Client: The target is an anti-sigma factor from Amycolatopsis: MVRTLTHGVVSRAEFGLDAISDAKMAVDEACSQLVQPAALGAVLLCVFHEVPEGIAVSISTRTTTPFLPSETTFGWHVLTTLAGSVAARCEPIPGEMGGTTTIDLVLAPGTSDG

The starting antibody Fv is: VH: EVQLVESGGGLVQPGGSLRLSCATSGYTIDDYGIHWMRQAPGKGLEWVAGINPYRDETSHNQRFMDRFTISVDKSTSTAYMQMNSLRAEDTAVYYCARFDYDEDEGIFVGLGVWGQGTLVTVSS VL: DIQMTQSPSSLSASVGDRVTITCRASQDVNKFLNWYQQKPGKAPKLLIYYASNLQSGVPSRFSGSGSGTDYTLTISSLQPEDFATYYCQQYGSLPLTFGQGTKVEIK

The predicted pose of the binder on its target:
């Protein structure tokens, strides 16, 4: 589902073919980083919106403890290679040990096919 | 002034039960998690369990999960830990602590405010 | 479980000395790491949170640093009231785990 939605969003924003492929891989990887730390019954929320640099995507979930992806992993390297920018944050939720962990991506549209 | 005060410790026989209380004041108990730690005499600290009072969700150290149960009574602003099937190795000072966060910086503080502890002695 | 290993287990130092205590986590704890001071008969007192933030009311001679698996507590100029045991503690994974403690003795 997330791959298909990502494809639709970036296609409507006129991304080039390589950029569409990169966007789908980046969103897939960001989602996979959040599956294990997610609290029982938590959902992954993906929010897409337009920014001057392309499409911003926020992928978030509620976690059992404070959680941030390790920046030394292969998966994080995939994100930094494929996205225009990558950041992660964890925001407290009142009453909880865990919080909301968000991976923020900016997906660049690439150049015209030539 | 935020305060946590433990009570209910004492001498109990092996196999017995005891309920510890953590009375809270100076804040709304729903807003922060409460955690229990213990420290055997001359030993280090060990996390026992925690509760999210807003969601009524608990987390437990698996070594104690079937013997210790935690709860909160919001009307009295008090957290409890029911300890059953006590053993000599459960002899320790038990602390409650609040899991804090810094709203201005948007970061977790962790176990920021502790009670004074209550001693549980399990001995025949 | 994430194991927390402190070094040294104990040390003896003079007033005014710079003291360094290290804490190694068996896995990356992403700076979700606190330092506590505990004096005999008292509850632990939070000194440093999120690896390097000084808790309110704690003297500025205390500082924390580190990332990943390796963390350090530094006391820049040891004072007589700093006689205590120091613990590191991670809160990036359940169960929450503490180091075994470092006892600091003043000569």
């Amino acid at each position: 589902m997330v791959r298909t939605l990502t494809h639709g969003v970036v296609s409507r924003a006129e991304f080039g073919l390589d950029a569409i492929s990169d966007a789908k891989m980046a969103v897939d990887e960001a989602c996979s980083q959040l599956v294990q730390p997610a609290a029982l019954g938590a959902v992954l929320l993906c929010v897409f919106h337009e920014v001057p640099e392309g499409i911003a995507v926020s992928i978030s979930t509620r976690t059992t403890t404070p959680f941030l992806p390790s920046e030394t992993t292969f998966g994080w390297h995939v994100l930094t290679t494929l996205a225009g920018s990558v950041a992660a944050r964890c925001e407290p939720i009142p009453g909880e040990m865990g919080g909301t962990t968000t991976i923020d991506l900016v997906l660049a549209p690439g150049t015209s096919d030539g | 002034e935020v305060q946590l005060v433990e009570s209910g410790g004492g001498l109990v026989q092996p196999g017995g039960s005891l309920r510890l209380s953590c009375a809270t004041s100076g804040y709304t108990i729903d807003d922060y998690g409460i955690h229990w730690m213990r420290q055997a005499p001359g030993k280090g600290l060990e996390w026992v369990a925690g509760i999210n009072p807003y969601r009524d969700e608990t987390s437990h150290n698996q070594r104690f999960m079937d013997r210790f149960t935690i709860s909160v009574d919001k009307s009295t602003s008090t957290a409890y830990m029911q300890m059953n099937s006590l053993r000599a190795e459960d002899t320790a000072v038990y602390y409650c602590a609040r899991f804090d966060y810094d709203e201005d910086e948007g970061i977790f503080v962790g176990l920021g405010v502790w009670g004074q502890g209550t001693l549980v002695t399990v001995s025949s | 479980d994430i194991q927390m290993t402190q070094s040294p287990s104990s040390l003896s130092a003079s007033v005014g000395d710079r003291v360094t205590i290290t804490c190694r986590a068996s896995q990356d704890v992403n700076k979700f790491l606190n330092w506590y001071q505990q004096k005999p008969g008292k509850a632990p007192k939070l000194l440093i949170y999120y690896a390097s933030n000084l808790q309110s009311g704690v003297p500025s001679r205390f500082s924390g640093s580190g990332s990943g698996t390796d963390y350090t507590l530094t006391i820049s100029s040891l004072q007589p009231e700093d006689f205590a045991t120091y613990y590191c503690q991670q809160y990036g994974s359940l169960p929450l785990t503490f180091g075994q403690g470092t006892k600091v003795e003043i000569k």

Consultant: Every structure and binding effect here is a computer prediction, not a measurement.

Client: Numbering sequentially along each chain, the antibody's heavy-chain (HC) Phe108 rests against target Pro66, Cys90, Glu91, Pro92 and Gly98. Should I worry about Phe108Met?

Consultant: Yes, binding is predicted to worsen relative to the starting design, which remains our reference. No reliable bound structure emerges, so a poor fit for the flexible methionine is only an inference.

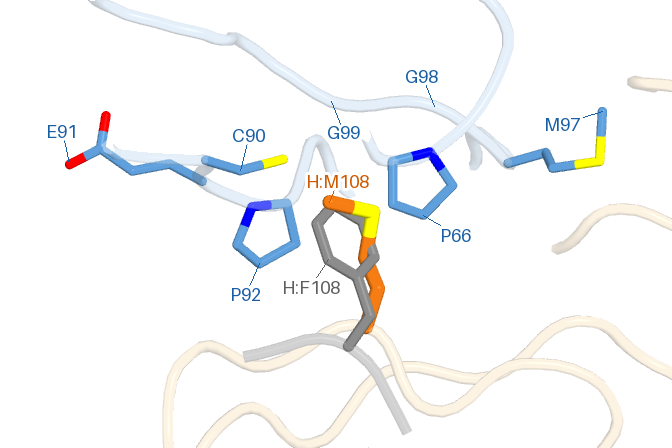
HC Phe108Met is shown near target Pro66, Cys90 and Pro92, with the old side chain gray, the new one orange and target residues blue. These views use one predicted model apiece and draw its polar contacts as dashes; the text counts only contacts that most of the models share.

Client: HC Asp31 makes a backbone-to-backbone hydrogen bond with target Gly95. Does Asp31Gly help or hurt?

Consultant: Neither, by prediction. Glycine only grazes target Gly95, suggesting that this bond and the acidic side chain contribute little. Asp31 stays.

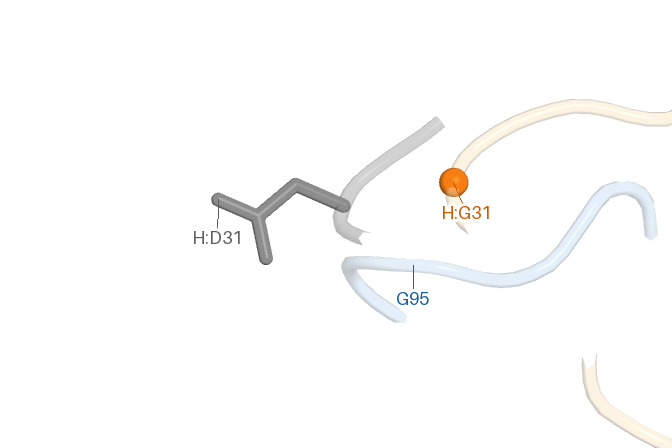
HC Asp31Gly is shown beside target Gly95.

Client: HC Ile107, in CDR-H3, just brushes target Pro92. Is the Ile107Thr design predicted to bind more strongly or more weakly than the reference?

Consultant: More strongly, and it becomes the reference. Threonine also just brushes target Pro92, so contacts don't explain the predicted gain. A smaller, polar side chain may suit this peripheral position.

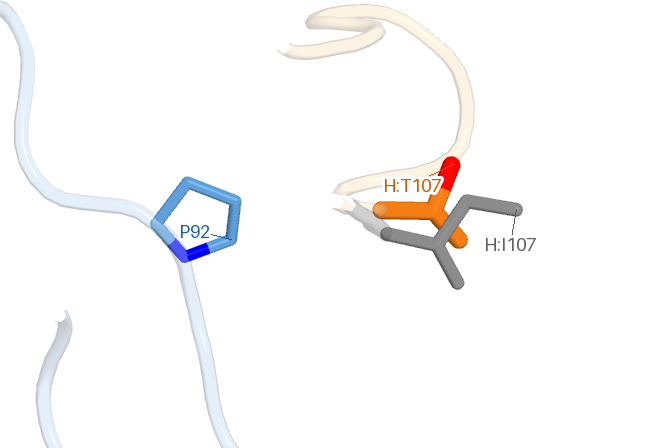
HC Ile107Thr is shown beside target Pro92.

Client: HC Gly33 has only a glancing contact with target Gly95. Is the Gly33Ala design a better binder than the reference?

Consultant: No, they're predicted to be on par, so Gly33 stays. Alanine skims target Gly95 and Met97, probably too lightly for its methyl group to matter.

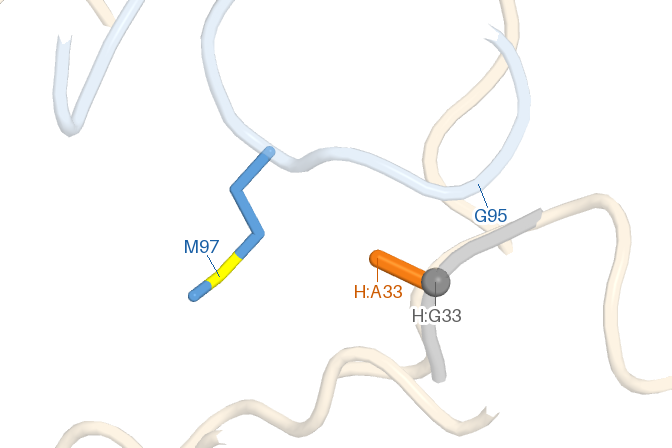
HC Gly33Ala is shown with target Gly95 and Met97.

Client: HC His35 sits against target Met97, and HC Phe99 against target Pro66 and Met97. Rate His35Tyr+Phe99Met: helps, hurts or neutral?

Consultant: It's predicted to hurt, and is dropped. Tyr35 still meets target Met97, but Met99 leaves Pro66 and only grazes Glu96 and Met97. Light-chain (LC) Phe32 gains contact with target Cys90. Looser packing around target Met97 may be the cost, though neither mutation can be blamed separately.

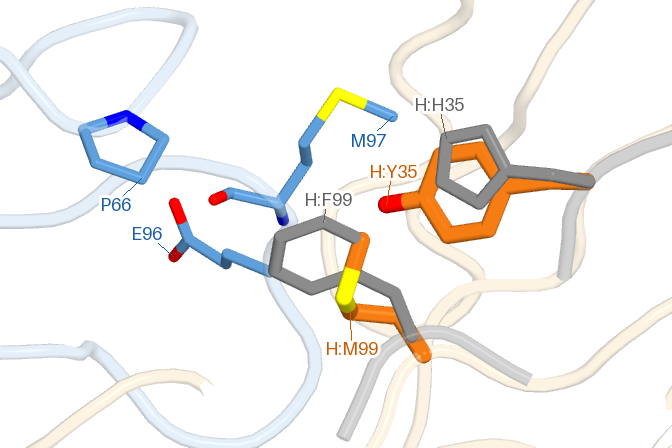
HC His35Tyr+Phe99Met is shown with target Pro66, Glu96 and Met97.

Client: Back to HC Phe108, whose ring lies against target Pro66, Pro92 and their neighbors. Should Phe108Leu concern me?

Consultant: Yes, predicted binding is far worse, so Phe108 stays. There is no trustworthy bound structure to explain why. Leucine is hydrophobic too, but its branched shape may fit these prolines badly.

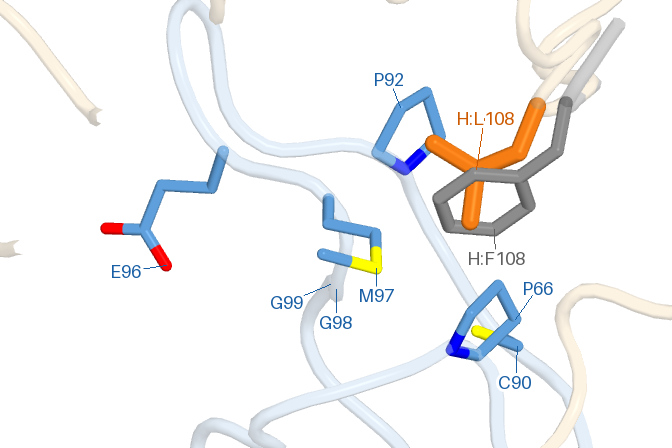
HC Phe108Leu is shown with target Pro66, Cys90 and Pro92.

Client: At that same proline-lined patch, does HC Phe108Tyr help or hurt?

Consultant: Neither, in the predictions, so it isn't adopted. Tyrosine keeps most ring contacts, trades target Glu91 for Met97, and hydrogen-bonds to the target's Gly98 backbone. Losses elsewhere may offset that: HC Asp31's bond to target Gly95 and LC Leu94's contact with target Met97.

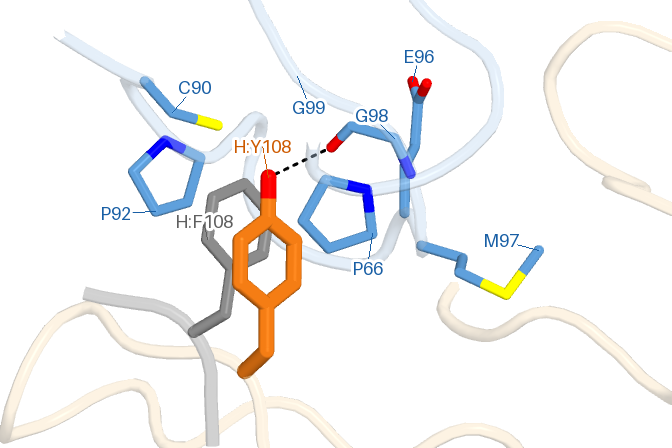
HC Phe108Tyr is shown with target Pro66, Pro92, Met97 and Gly98.

Client: HC Gly106 lightly touches target Cys90 and Pro92. Is Gly106Lys a stronger binder or a weaker one?

Consultant: Neither; predicted binding is equivalent, and Gly106 stays. Lysine touches the same residues just as lightly, apparently finding no partner for its charge. HC Phe108 adds contact with target Gly99, while LC Asp28 stops packing against target Ser70.

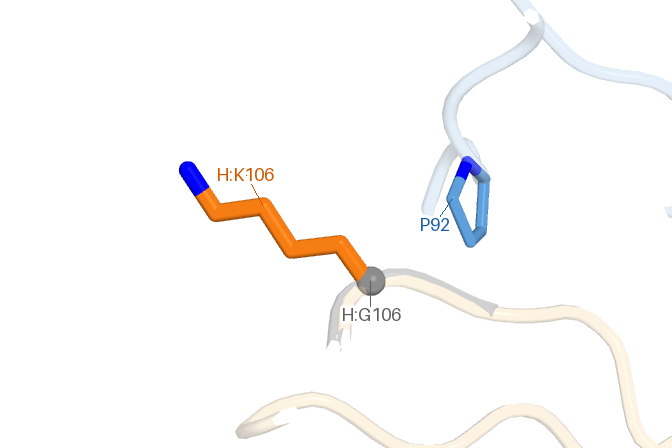
HC Gly106Lys is shown beside target Pro92.

Client: HC Phe99 leans on target Pro66 and Met97. Does Phe99Tyr beat the reference?

Consultant: No, they're computed to be level, so Phe99 stays. Tyrosine keeps target Met97 and hydrogen-bonds to its backbone, but gives up Pro66, plausibly an even trade. Again HC Phe108 picks up target Gly99, and LC Asp28 loses its packing with target Ser70.

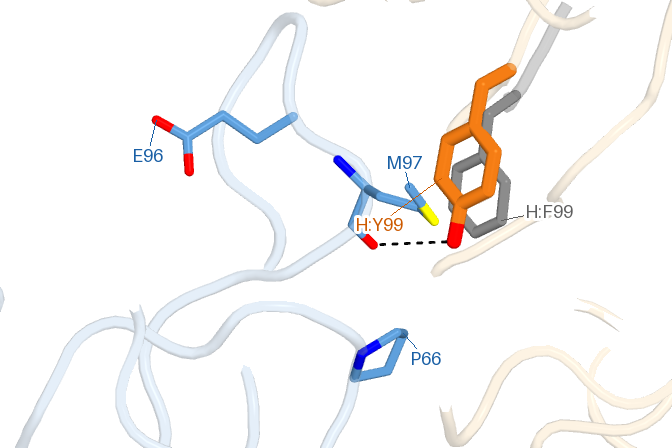
HC Phe99Tyr is shown with target Pro66, Glu96 and Met97.

Client: LC Tyr91, in CDR-L3, lies against target Pro66. How would you rate Tyr91Asp?

Consultant: Neutral by prediction, and not carried forward. Aspartate scarcely reaches target Thr65 and Pro66, suggesting this ring's contact is dispensable.

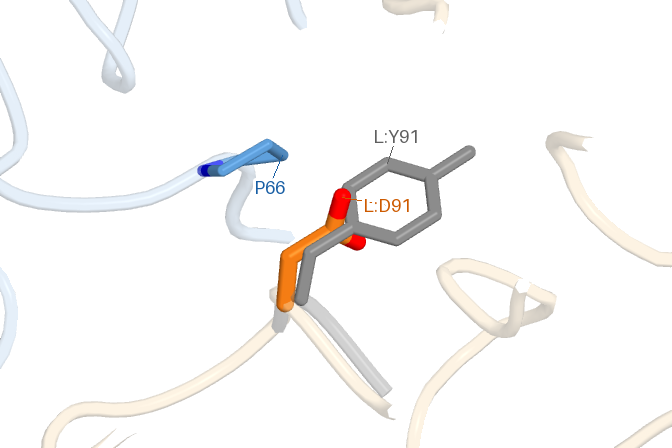
LC Tyr91Asp is shown beside target Pro66.

Client: HC Tyr101 covers target Pro92 and Pro94. Should I worry about Tyr101Ile?

Consultant: No, it seems to leave predicted binding alone. Isoleucine covers both prolines, so a sizable nonpolar side chain may be enough. The reference keeps Tyr101.

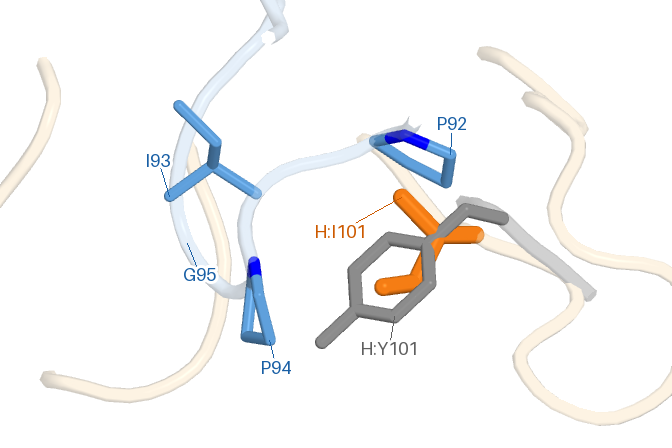
HC Tyr101Ile is shown with target Pro92 and Pro94.

Client: HC Gly106 skims target Cys90 and Pro92, while HC Phe108 presses against both, plus Pro66, Glu91 and Gly98. Does Gly106Asn+Phe108Ala help or hurt?

Consultant: It's predicted to help, and both join Thr107 in the reference. Yet Asn106 only grazes target Pro92, and Ala108 only grazes Pro92, Glu96 and Met97. HC Asp31's bond to target Gly95 and LC Leu94's contact with target Met97 also disappear. The contacts don't explain this gain, and neither mutation earns credit alone.

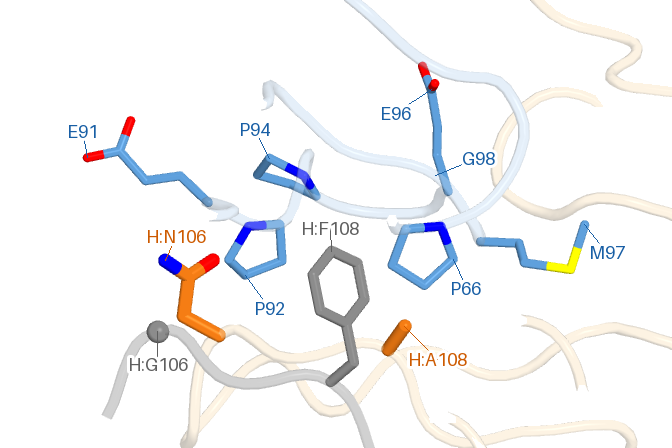
HC Gly106Asn+Phe108Ala is shown with target Pro66, Pro92, Glu96 and Met97.

Client: HC Arg55, in CDR-H2, forms a salt bridge with target Glu96 but also lies against the like-charged target Arg62. Is Arg55Tyr a stronger binder or a weaker one?

Consultant: A far weaker one, by prediction, so Arg55 stays. Tyrosine touches both residues but cannot form the salt bridge. That loss probably outweighs any relief from repulsion, along with new contacts from HC Tyr32 and Gly33 to target Gly95, and from HC Phe99 to target Glu96.

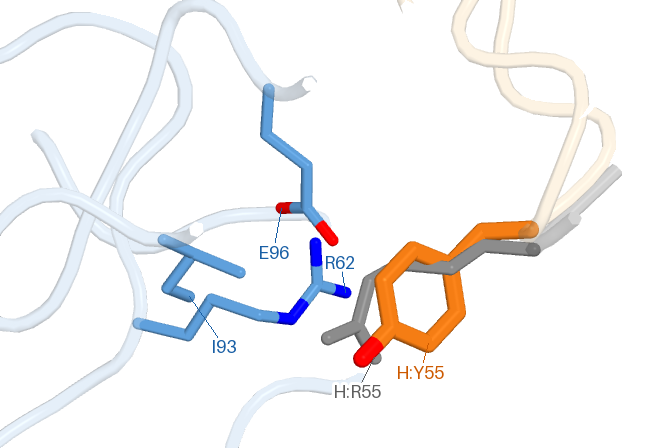
HC Arg55Tyr is shown with target Arg62 and Glu96.

Client: HC Arg55Glu reverses the charge beside target Arg62 and Glu96. Is that design better than the reference?

Consultant: No, it's predicted to be poorer and is dropped. Glutamate sits near the negative target Glu96 without pairing with Arg62, again suggesting the salt bridge matters. The decline comes despite HC Asp31 regaining target Gly95, LC Leu94 regaining target Met97 and LC Phe32 reaching target Cys90.

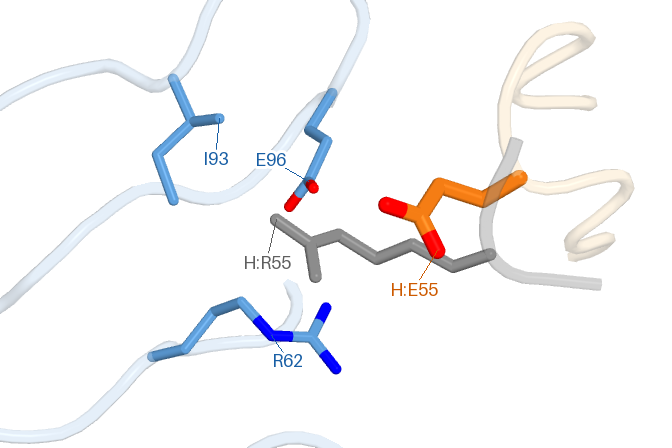
HC Arg55Glu is shown with target Arg62 and Glu96.

Client: HC Glu57 forms a salt bridge with target Arg62. Rate Glu57Asp: helps, hurts or neutral?

Consultant: It hurts predicted binding, so Glu57 stays. Aspartate holds no stable target contact, probably because it is one carbon too short. The same three gains at HC Asp31, LC Leu94 and LC Phe32 fail to compensate.

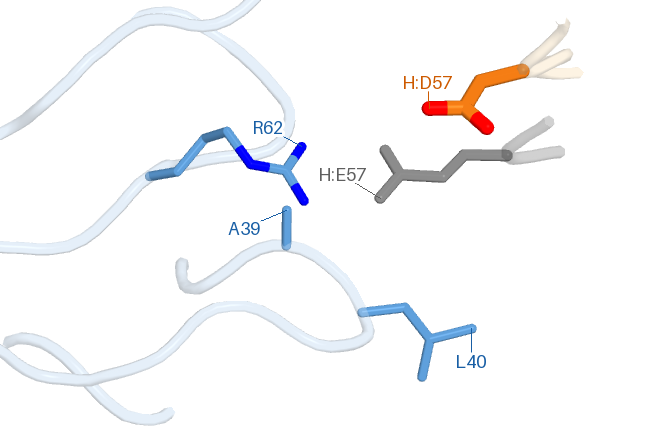
HC Glu57Asp is shown with target Ala39, Leu40 and Arg62.

Client: HC Ala108 hardly reaches target Pro92, Glu96 and Met97. Should I worry about Ala108Trp?

Consultant: No, it's expected to enhance binding, and becomes the reference. Tryptophan spreads across target Pro66, Cys90, Glu91, Pro92, Met97 and Gly98, with hydrogen bonds to the backbone of Glu96, Met97 and Gly98. LC Phe32 also gains target Cys90. Broad ring packing combined with hydrogen bonding likely explains the improvement.

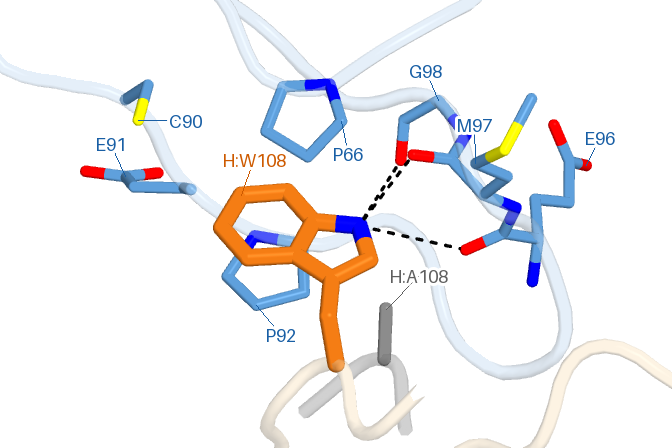
HC Ala108Trp is shown with target Pro66, Pro92, Glu96, Met97 and Gly98.

Client: HC Trp108 holds that network, and HC Tyr101 now covers target Pro92, Pro94 and Gly95. Does Tyr101Val+Trp108Phe help or hurt?

Consultant: It's predicted to hurt badly. Val101 retains only target Pro92, while Phe108 loses target Met97 and the backbone hydrogen bonds. HC Asn52's bond to target Glu96 and LC Phe32's contact with target Cys90 vanish too. Both smaller side chains may contribute, but their effects can't be separated.

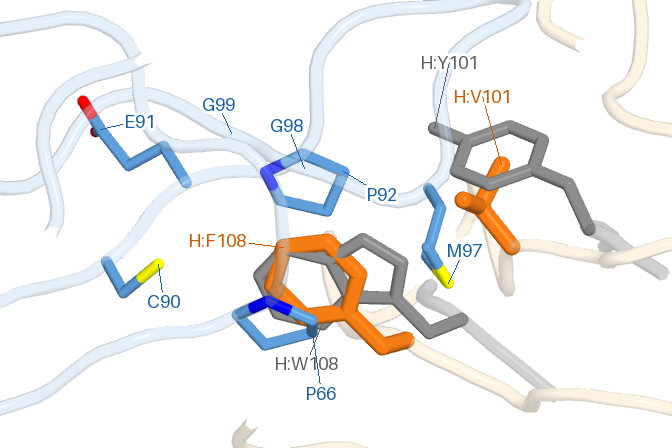
HC Tyr101Val+Trp108Phe is shown with target Pro66, Pro92, Met97 and Gly98.

Client: Which design is best overall?

Consultant: HC Gly106Asn+Ile107Thr+Phe108Trp, predicted to bind far better than the start, with moderate confidence in its modelled interface. Its sequence is: VH: EVQLVESGGGLVQPGGSLRLSCATSGYTIDDYGIHWMRQAPGKGLEWVAGINPYRDETSHNQRFMDRFTISVDKSTSTAYMQMNSLRAEDTAVYYCARFDYDEDENTWVGLGVWGQGTLVTVSS VL: DIQMTQSPSSLSASVGDRVTITCRASQDVNKFLNWYQQKPGKAPKLLIYYASNLQSGVPSRFSGSGSGTDYTLTISSLQPEDFATYYCQQYGSLPLTFGQGTKVEIK

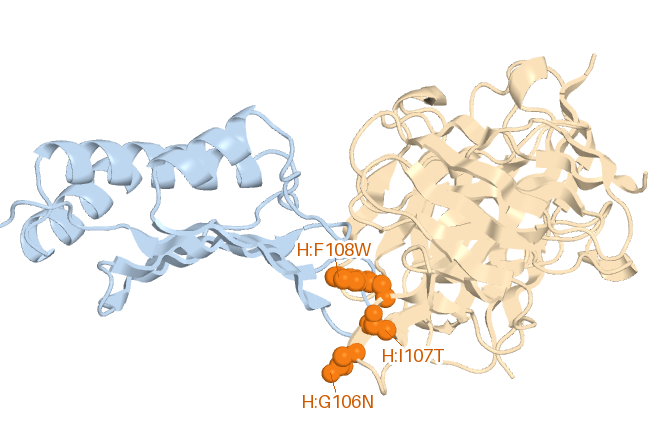
The final complex is shown with the target pale blue, the binder pale orange and the side chains that differ from the start as orange spheres.

Client: What does this target want from a binder?

Consultant: The predictions favor tryptophan at HC 108, covering target Pro66 and Pro92 and bonding to the nearby loop backbone. Methionine and leucine fare poorly there, although alanine paired with HC Asn106 shows that a ring isn't indispensable. Next door, HC Thr107 is preferred to isoleucine.

They also favor two long, charged side chains: HC Arg55 for target Glu96, and HC Glu57 for target Arg62. Avoid removing or reversing the first charge, or shortening the second side chain.

Around target Met97, they favor HC His35 with an aromatic residue at HC 99. Over target Pro92 and Pro94, HC 101 accepts tyrosine or isoleucine, but avoid shrinking it to valine while replacing HC Trp108 with phenylalanine. LC Asp28, Asn30 and Phe32 line the target's Pro66 to Ser70 loop, though their preferences remain untested.